Side-chain replacements in a minibinder against SAR1A

The target is the GTP-binding protein SAR1A from flowering plants (Mesangiospermae).

Target sequence: MFTNTTCERFYYLVDAVVYLVDAADKERFAESKKELDGLLSDDSLANVPFLVLGNKIDIPIAASEEELRYYLGLSNFTTGKGNVNLSDSNVRPLEVFMCSIVRKMGYGEGFKWMSQYIK

Starting binder: ELEKKLEEKLKKNENVERRVKDMKEIGFKLLSIEEMDDGMIAILEFKSEKGKSLNAVVYEDKVFPFDPEKNIMLFIKSLENFKKYLKLFLQ

The two are predicted to dock like this:
């Protein structure tokens, strides 16, 4: 990233986006939604898969997956986990996976899911 | 030693091993390897002379640059374009 704002010049070269959210920091969910909405509305990213990782599920007060989907406005926009063929629907793959980086849990499933849509 | 253990794990996955080798040639150092039902993940770090650092996540043959001060990882398929990204990030 040349500066925080200049990386968008490389968006047309991007083959996938992973967006990380601290699920235990609910006060920042509105900021996360605003940033994610900006990425989702960018024409250069319109056709690349998006993986949203809700991190820090090891913390007892962390949001559930359903709660995070709600606050990020994703409840009706995810395309299904697993091996789903989306070529006929012309829909951008998008999903939410919950994880704990410190416990090394959950993100592997998300990367595996996303990789089916990356050549 | 830790380095030997990491190299032993790398041999289990040819795609990750190949990509990690590419990253080491650029100047990244391997920090950890996690073996999962879903595959193998390697985590690497580049530190510039100016003290900036960039992490990279390798999953199979894919590399995801990760700025620890940002929540956005952008997968860039081309190694040449990834090197351009790194150069700009370190400026």
């Amino acid at each position: 990233m040349f500066t925080n704002t200049t990386c968008e010049r490389f968006y047309y070269l991007v083959d996938a986006v992973v967006y990380l959210v601290d699920a235990a920091d609910k006060e920042r969910f509105a900021e996360s939604k605003k940033e994610l909405d900006g990425l989702l509305s960018d024409d250069s990213l319109a056709n690349v898969p998006f993986l949203v990782l809700g991190n820090k599920i090891d913390i007892p007060i962390a949001a559930s997956e359903e709660e995070l989907r709600y606050y990020l406005g994703l409840s009706n926009f995810t395309t299904g986990k697993g091996n789903v063929n989306l070529s006929d629907s012309n829909v951008r793959p998008l999903e939410v996976f919950m994880c704990s980086i410190v416990r090394k849990m959950g993100y592997g499933e998300g990367f595996k899911w996303m990789s089916q849509y990356i050549k | 030693e830790l380095e030997k253990k990491l190299e032993e794990k790398l041999k289990k996955n040819e795609n990750v091993e190949r990509r990690v080798k590419d990253m080491k040639e650029i100047g990244f150092k391997l920090l950890s390897i996690e073996e999962m039902d879903d595959g193998m993940i390697a985590i690497l770090e580049f530190k510039s002379e100016k003290g900036k650092s960039l992490n990279a996540v390798v999953y199979e043959d894919k590399v995801f640059p990760f700025d620890p001060e940002k929540n956005i990882m952008l997968f860039i398929k081309s190694l040449e374009n990834f090197k351009k990204y790194l150069k700009l990030f370190l400026q």

All structures and outcomes here are predictions, with no measured affinities behind them.

The first mutant puts Glu34Thr, Lys62Leu and Asn81Ile into the starting binder, our initial template, and predicted binding is essentially unchanged. On strand 1, the shorter Thr34 only grazes target Lys104, where glutamate packed. Leu62 on strand 4 keeps target Ser115 but loses Ile118, while Ile81 on helix 3 meets target Leu13 as asparagine did. The template stays.

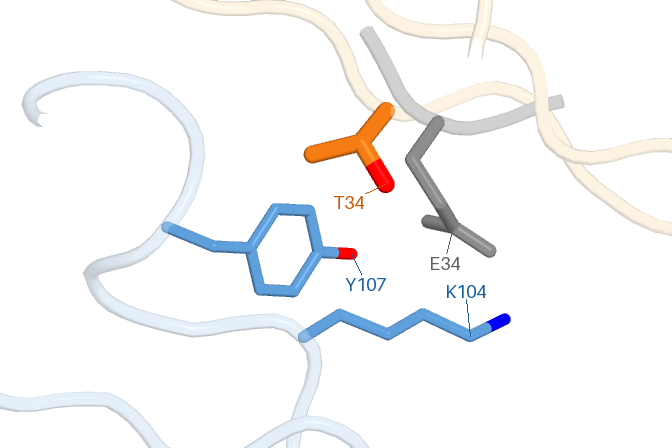
Glu34Thr beside target Lys104 and Tyr107, with the old side chain gray, the new one orange and target residues blue. The close-ups each come from a single predicted structure, whose polar contacts are dashed; the text counts only contacts that most of the models share.

Met36Leu alone ranks about level with the template and is set aside. This strand 1 residue moves from target Gly108 to Lys104 and Tyr107. Meanwhile, binder Asp38 and Phe66 stop packing against target Lys112 and Leu20, respectively, so gains and losses may cancel.

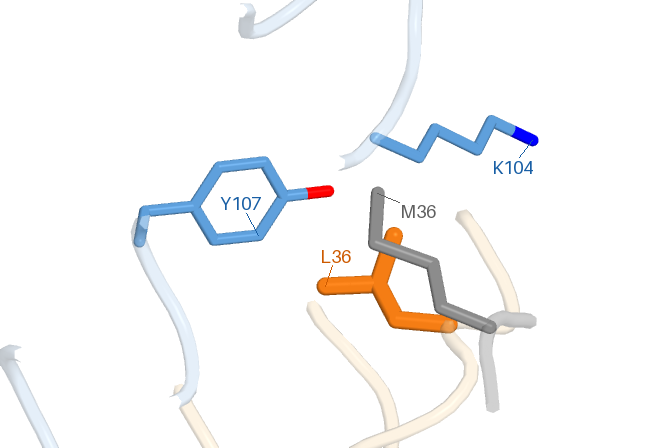
Met36Leu with target Lys104 and Tyr107, the old binder overlaid on the new pose.

With Glu34Gln, Asp38Tyr and Asn71Arg, expected affinity stays about the same. Gln34 adds a hydrogen bond to target Tyr107. In a binder loop, Arg71 keeps the backbone bond to target Leu20 and forms salt bridges with Glu31 and Glu35, but approaches the target's positive Arg28. Tyr38 gives up the salt bridge to target Lys112, possibly offsetting the new pairs. None is retained.

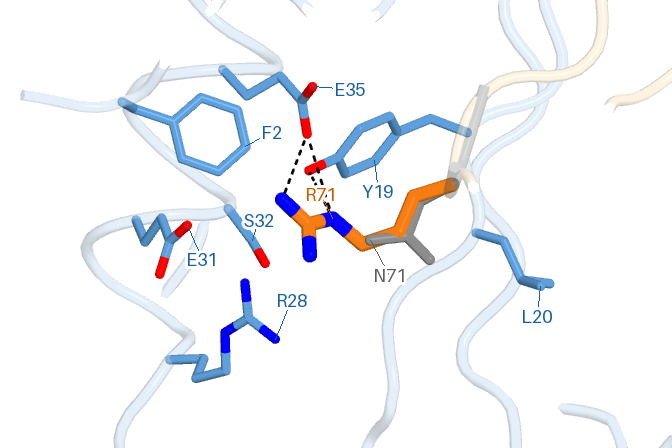
Asn71Arg among target Tyr19, Leu20, Arg28, Glu31 and Glu35.

The combination of Lys62Ser, Met73Ile and Asn81Phe ranks worse. In the template, Met73 on strand 5 pairs its backbone with target Val18, Lys62 lies against target Ser115 and Ile118, and Asn81 touches target Leu13. The mutant cannot be placed reliably, so its contacts offer no explanation.

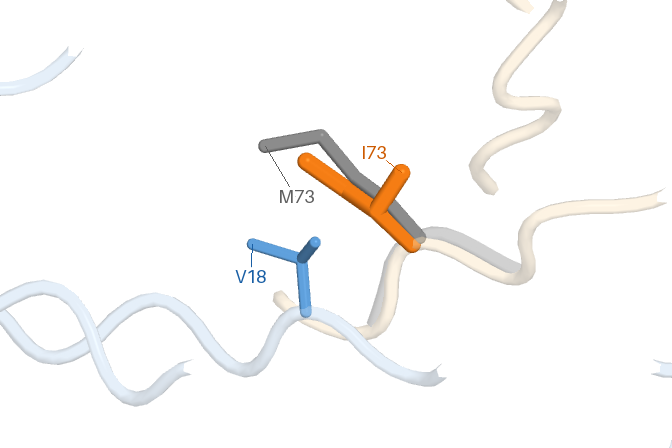
The site of Met73Ile, with target Val18.

Glu34Tyr, Phe75Lys and Asn81Val make little difference to predicted binding, and the template stands. Lys75 preserves strand 5's backbone bonds to target Asp15 and Ala16 and adds a salt bridge to Asp15. Tyr34 gains a hydrogen bond to target Tyr107, and Val81 reaches target Phe10. The new polar contacts may barely repay the cost of shedding water.

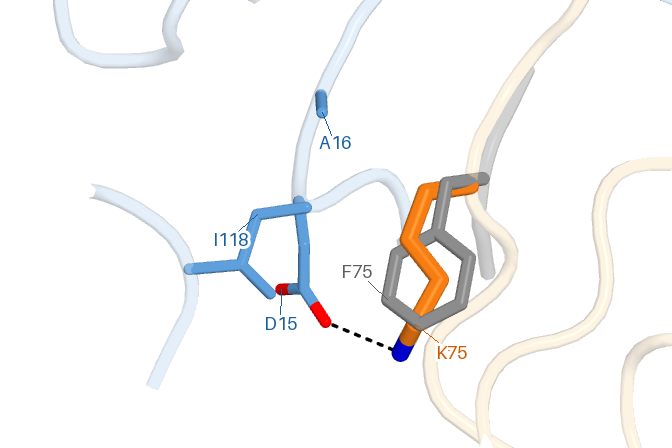
Phe75Lys with target Asp15, Ala16 and Ile118.

A mutant carrying Tyr59Trp, Phe75Met and Leu88Trp roughly ties with the template and is not kept. On helix 3, the larger Trp88 extends beyond target Phe10 to Thr6 and Cys7. However, Trp59 on strand 3 loses target Lys112, and Met75 stops packing against target Asp15, although its backbone bonds survive.

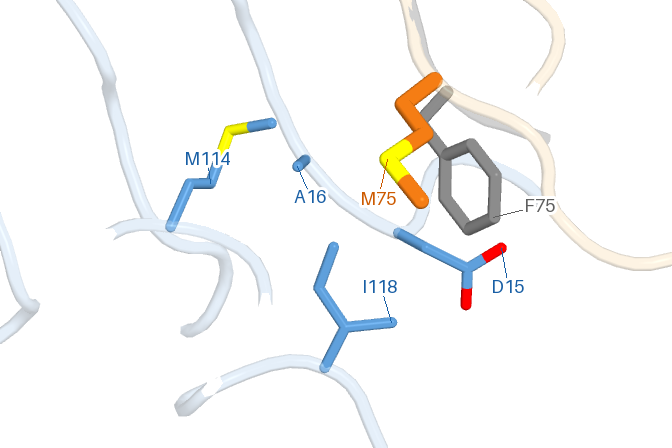
Phe75Met near target Asp15, Ala16, Met114 and Ile118.

For Ile72Phe, Met73Gln and Leu88Val, predicted binding is greatly reduced. The original residues cover largely nonpolar target surface: Tyr19 and Leu39 under binder Ile72, Val18 under binder Met73, and Phe10 under binder Leu88. Added bulk and polarity could disturb strand 5, but without a trustworthy model of the complex that remains a guess.

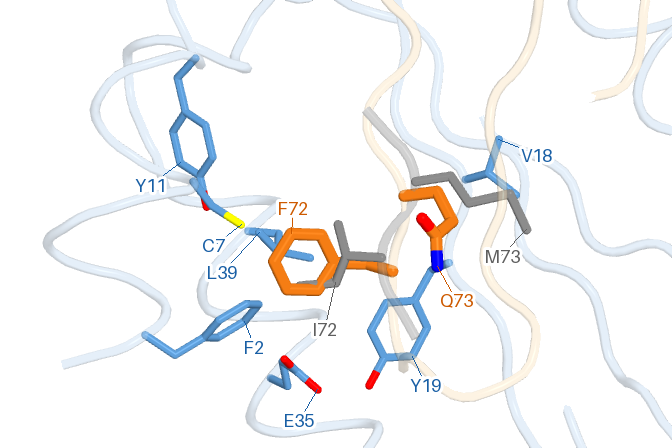
The sites of Ile72Phe and Met73Gln, with target Val18, Tyr19, Glu35 and Leu39.

Together, Glu7Asp, Met36Leu and Ile41Met improve predicted binding, giving a new template. On strand 2, Ile41 touched target Tyr107, and the longer, flexible methionine also reaches Phe111, which binder Val57 releases. Neither Asp7 on helix 1 nor Leu36 makes a lasting target contact. Since Met36Leu alone was neutral, methionine fitting against these rings is a plausible cause, though it is not isolated.

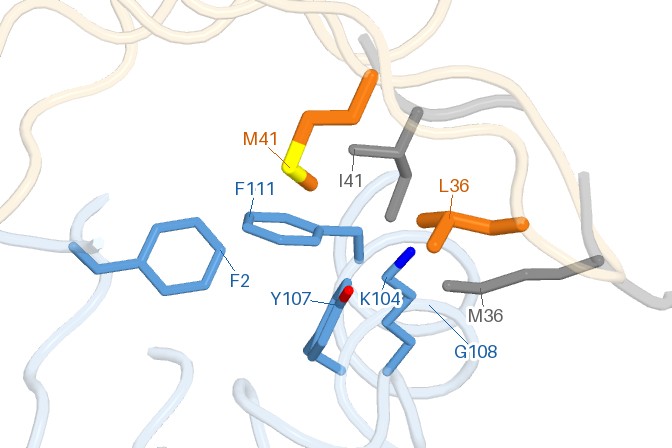
Ile41Met and Met36Leu with target Lys104, Tyr107, Gly108 and Phe111.

Pro65Leu ranks better and is carried forward. Neither residue at this strand 4 position steadily touches the target, yet binder Ile76, Tyr85 and Phe89 gain contacts with target Val14, Leu13 and Cys7, respectively. Proline lacks a backbone NH and often distorts strands, so removing it may let the sheet and helix 3 settle against the target.

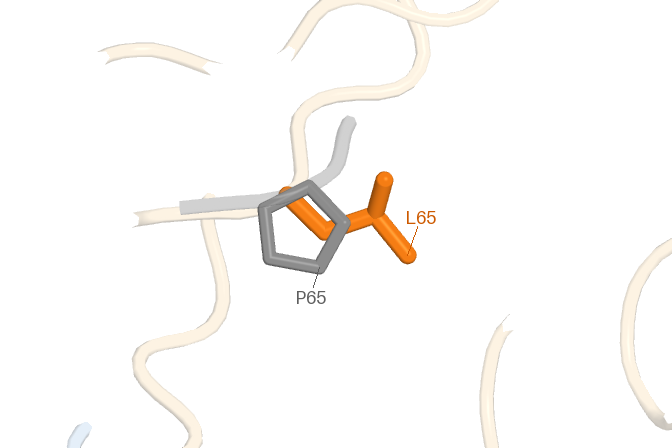
Pro65Leu, with no target residue near enough to draw.

Leu74Asp is expected to reduce affinity. Leucine on strand 5 lies against target Val14 and Val17, whereas aspartate keeps only Val14, and binder Phe89 also loses target Cys7. A short, charged side chain probably suits this greasy patch poorly.

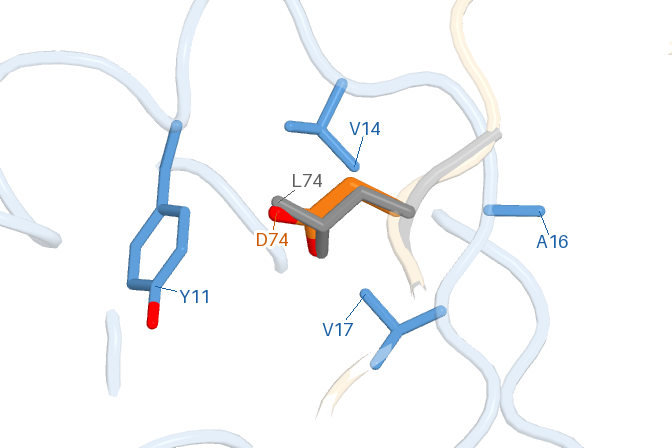
Leu74Asp facing target Tyr11, Val14, Ala16 and Val17.

With Leu44Phe and Tyr59Phe, predicted binding is improved, and both join the template. Tyr59 touched only target Phe111, while Phe59 also reaches Tyr107 and Gly108. Binder Asp38 gains hydrogen bonds to the target backbone at Gly106 and Tyr107, and binder Leu36 meets target Ile101. Losing the hydroxyl may let the ring sit closer, although Phe44 on strand 2, with no persistent target contact, could contribute through the fold.

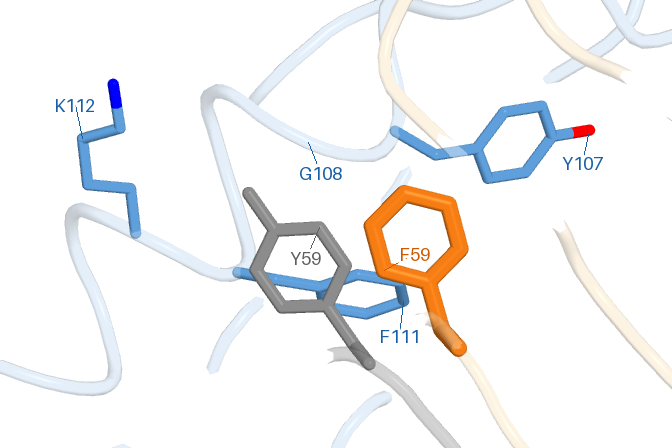
Tyr59Phe with target Tyr107, Gly108, Phe111 and Lys112.

The pair Asn81Leu and Lys84Gly ranks worse. Both helix 3 positions rested on target Leu13, and only Leu81 still does. Glycine removes a packing side chain and may loosen the helix. Farther away, binder Leu36 loses target Ile101 and Lys104, and binder Asp37 loses its backbone bond to that lysine.

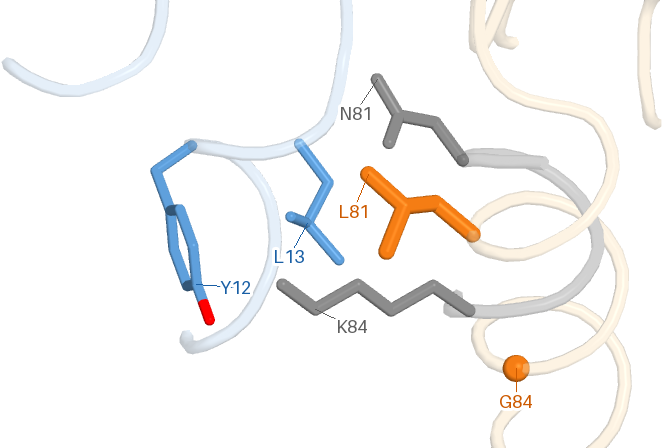
Asn81Leu and Lys84Gly beside target Tyr12 and Leu13.

Asp38Val, Phe59Val and Leu74Met sharply reduce predicted binding. In the binder loop, Val38 cannot make aspartate's side-chain hydrogen bonds to the target backbone from Gly106 to Gly108. The smaller Val59 retains only target Phe111, and Met74 loses target Val17. Any of these losses could contribute.

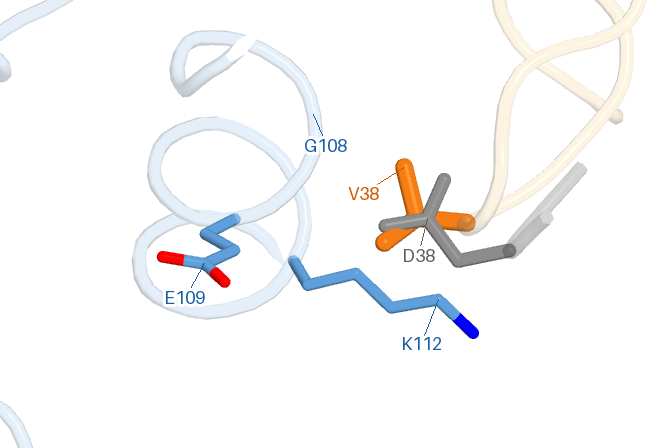
Asp38Val with target Gly108, Glu109 and Lys112, the old binder overlaid on the new pose.

The mutant with Phe64Arg and Leu74His ranks far worse. Phe64 on strand 4 covered target Val18, Phe111 and Met114, of which arginine keeps only Phe111. His74 holds target Val14 but loses Tyr11 and Val17. Both put polar groups on hydrophobic surface, the likely problem with Leu74Asp too.

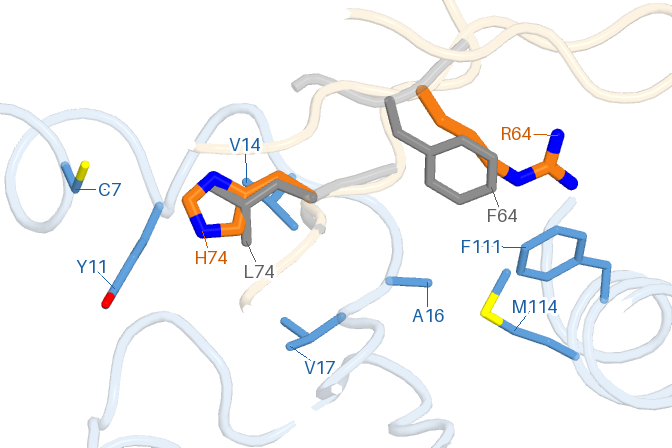
Leu74His and Phe64Arg with target Tyr11, Val14, Val17, Phe111 and Met114.

Introducing Ile76Arg, Lys77Gln and Tyr85Trp is expected to reduce affinity greatly. In the template, Ile76 on strand 5 touches target Val14, the adjoining Lys77 hydrogen-bonds to target Asp15 and Lys119, and Tyr85 on helix 3 lies against target Phe10 and Leu13. No dependable bound arrangement emerges for the mutant, leaving the cause unresolved.

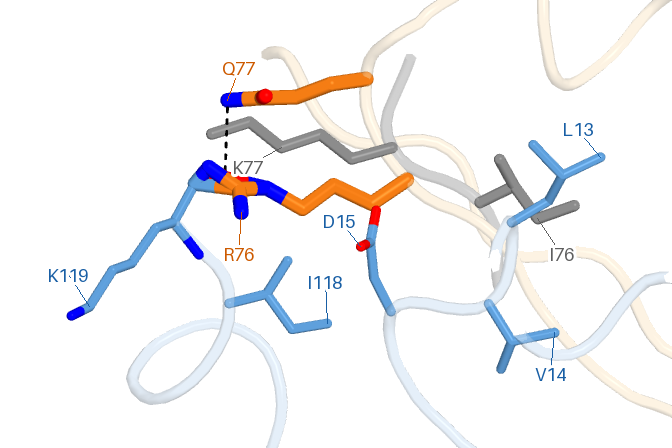
The sites of Lys77Gln and Ile76Arg, with target Leu13, Val14, Asp15, Ile118 and Lys119.

The set Asp38Glu, Lys70Asp and Phe75Met ranks better and is adopted. Glu38 trades hydrogen bonds to the target backbone for packing along Gly108, Glu109 and Lys112. Met75 keeps the strand pairing but loses target Met114, while binder Met41 regains target Phe111. The contacts explain this result poorly, especially as Glu38 and the loop residue Asp70 sit near like charges, target Glu109 and Glu35.

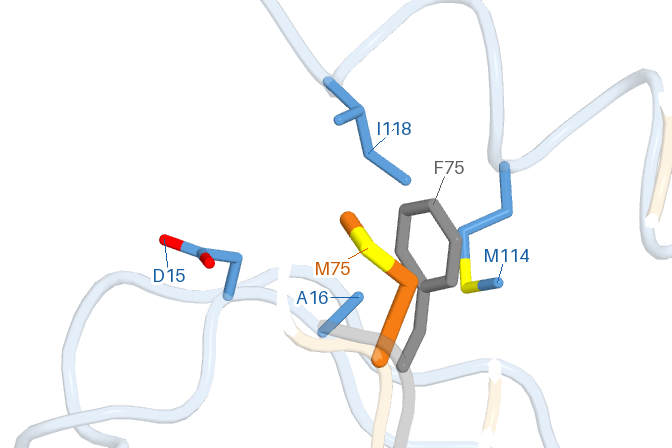
Phe75Met alongside target Asp15, Ala16, Met114 and Ile118.

That mutant is the best design overall, ranking far better than the start, with a confidently predicted interface. It carries Glu7Asp, Met36Leu, Asp38Glu, Ile41Met, Leu44Phe, Tyr59Phe, Pro65Leu, Lys70Asp and Phe75Met.

Final binder: ELEKKLDEKLKKNENVERRVKDMKEIGFKLLSIEELDEGMMAIFEFKSEKGKSLNAVVFEDKVFLFDPEDNIMLMIKSLENFKKYLKLFLQ

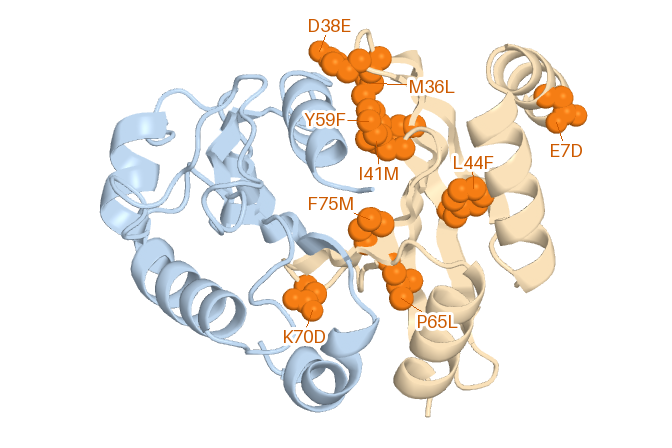
The whole final complex, target pale blue and binder pale orange, with side chains that differ from the start as orange spheres.

For this target, the predictions favor a binder whose backbone at positions 71, 73 and 75 pairs with target Leu20, Val18, Ala16 and Asp15. Side chains can vary at binder 71 and 75, while the best designs keep hydrophobic Ile72, Met73, Leu74 and Ile76, with the most direct evidence for Leu74.

They also favor nonpolar cover for target Tyr107, Phe111 and Met114, supplied by binder Met41, Phe59 and Phe64, and a helix that lays binder Lys84, Tyr85, Leu88 and Phe89 along target Cys7, Phe10 and Leu13. Away from direct contact, leucine is preferred to proline at binder 65.

The modelled outcomes argue against a negative charge at binder 74 and, less certainly because replacements came together, against arginine at 64 or 76, valine at 59 and glycine at 84. Mutants that added salt bridges brought no net predicted gain.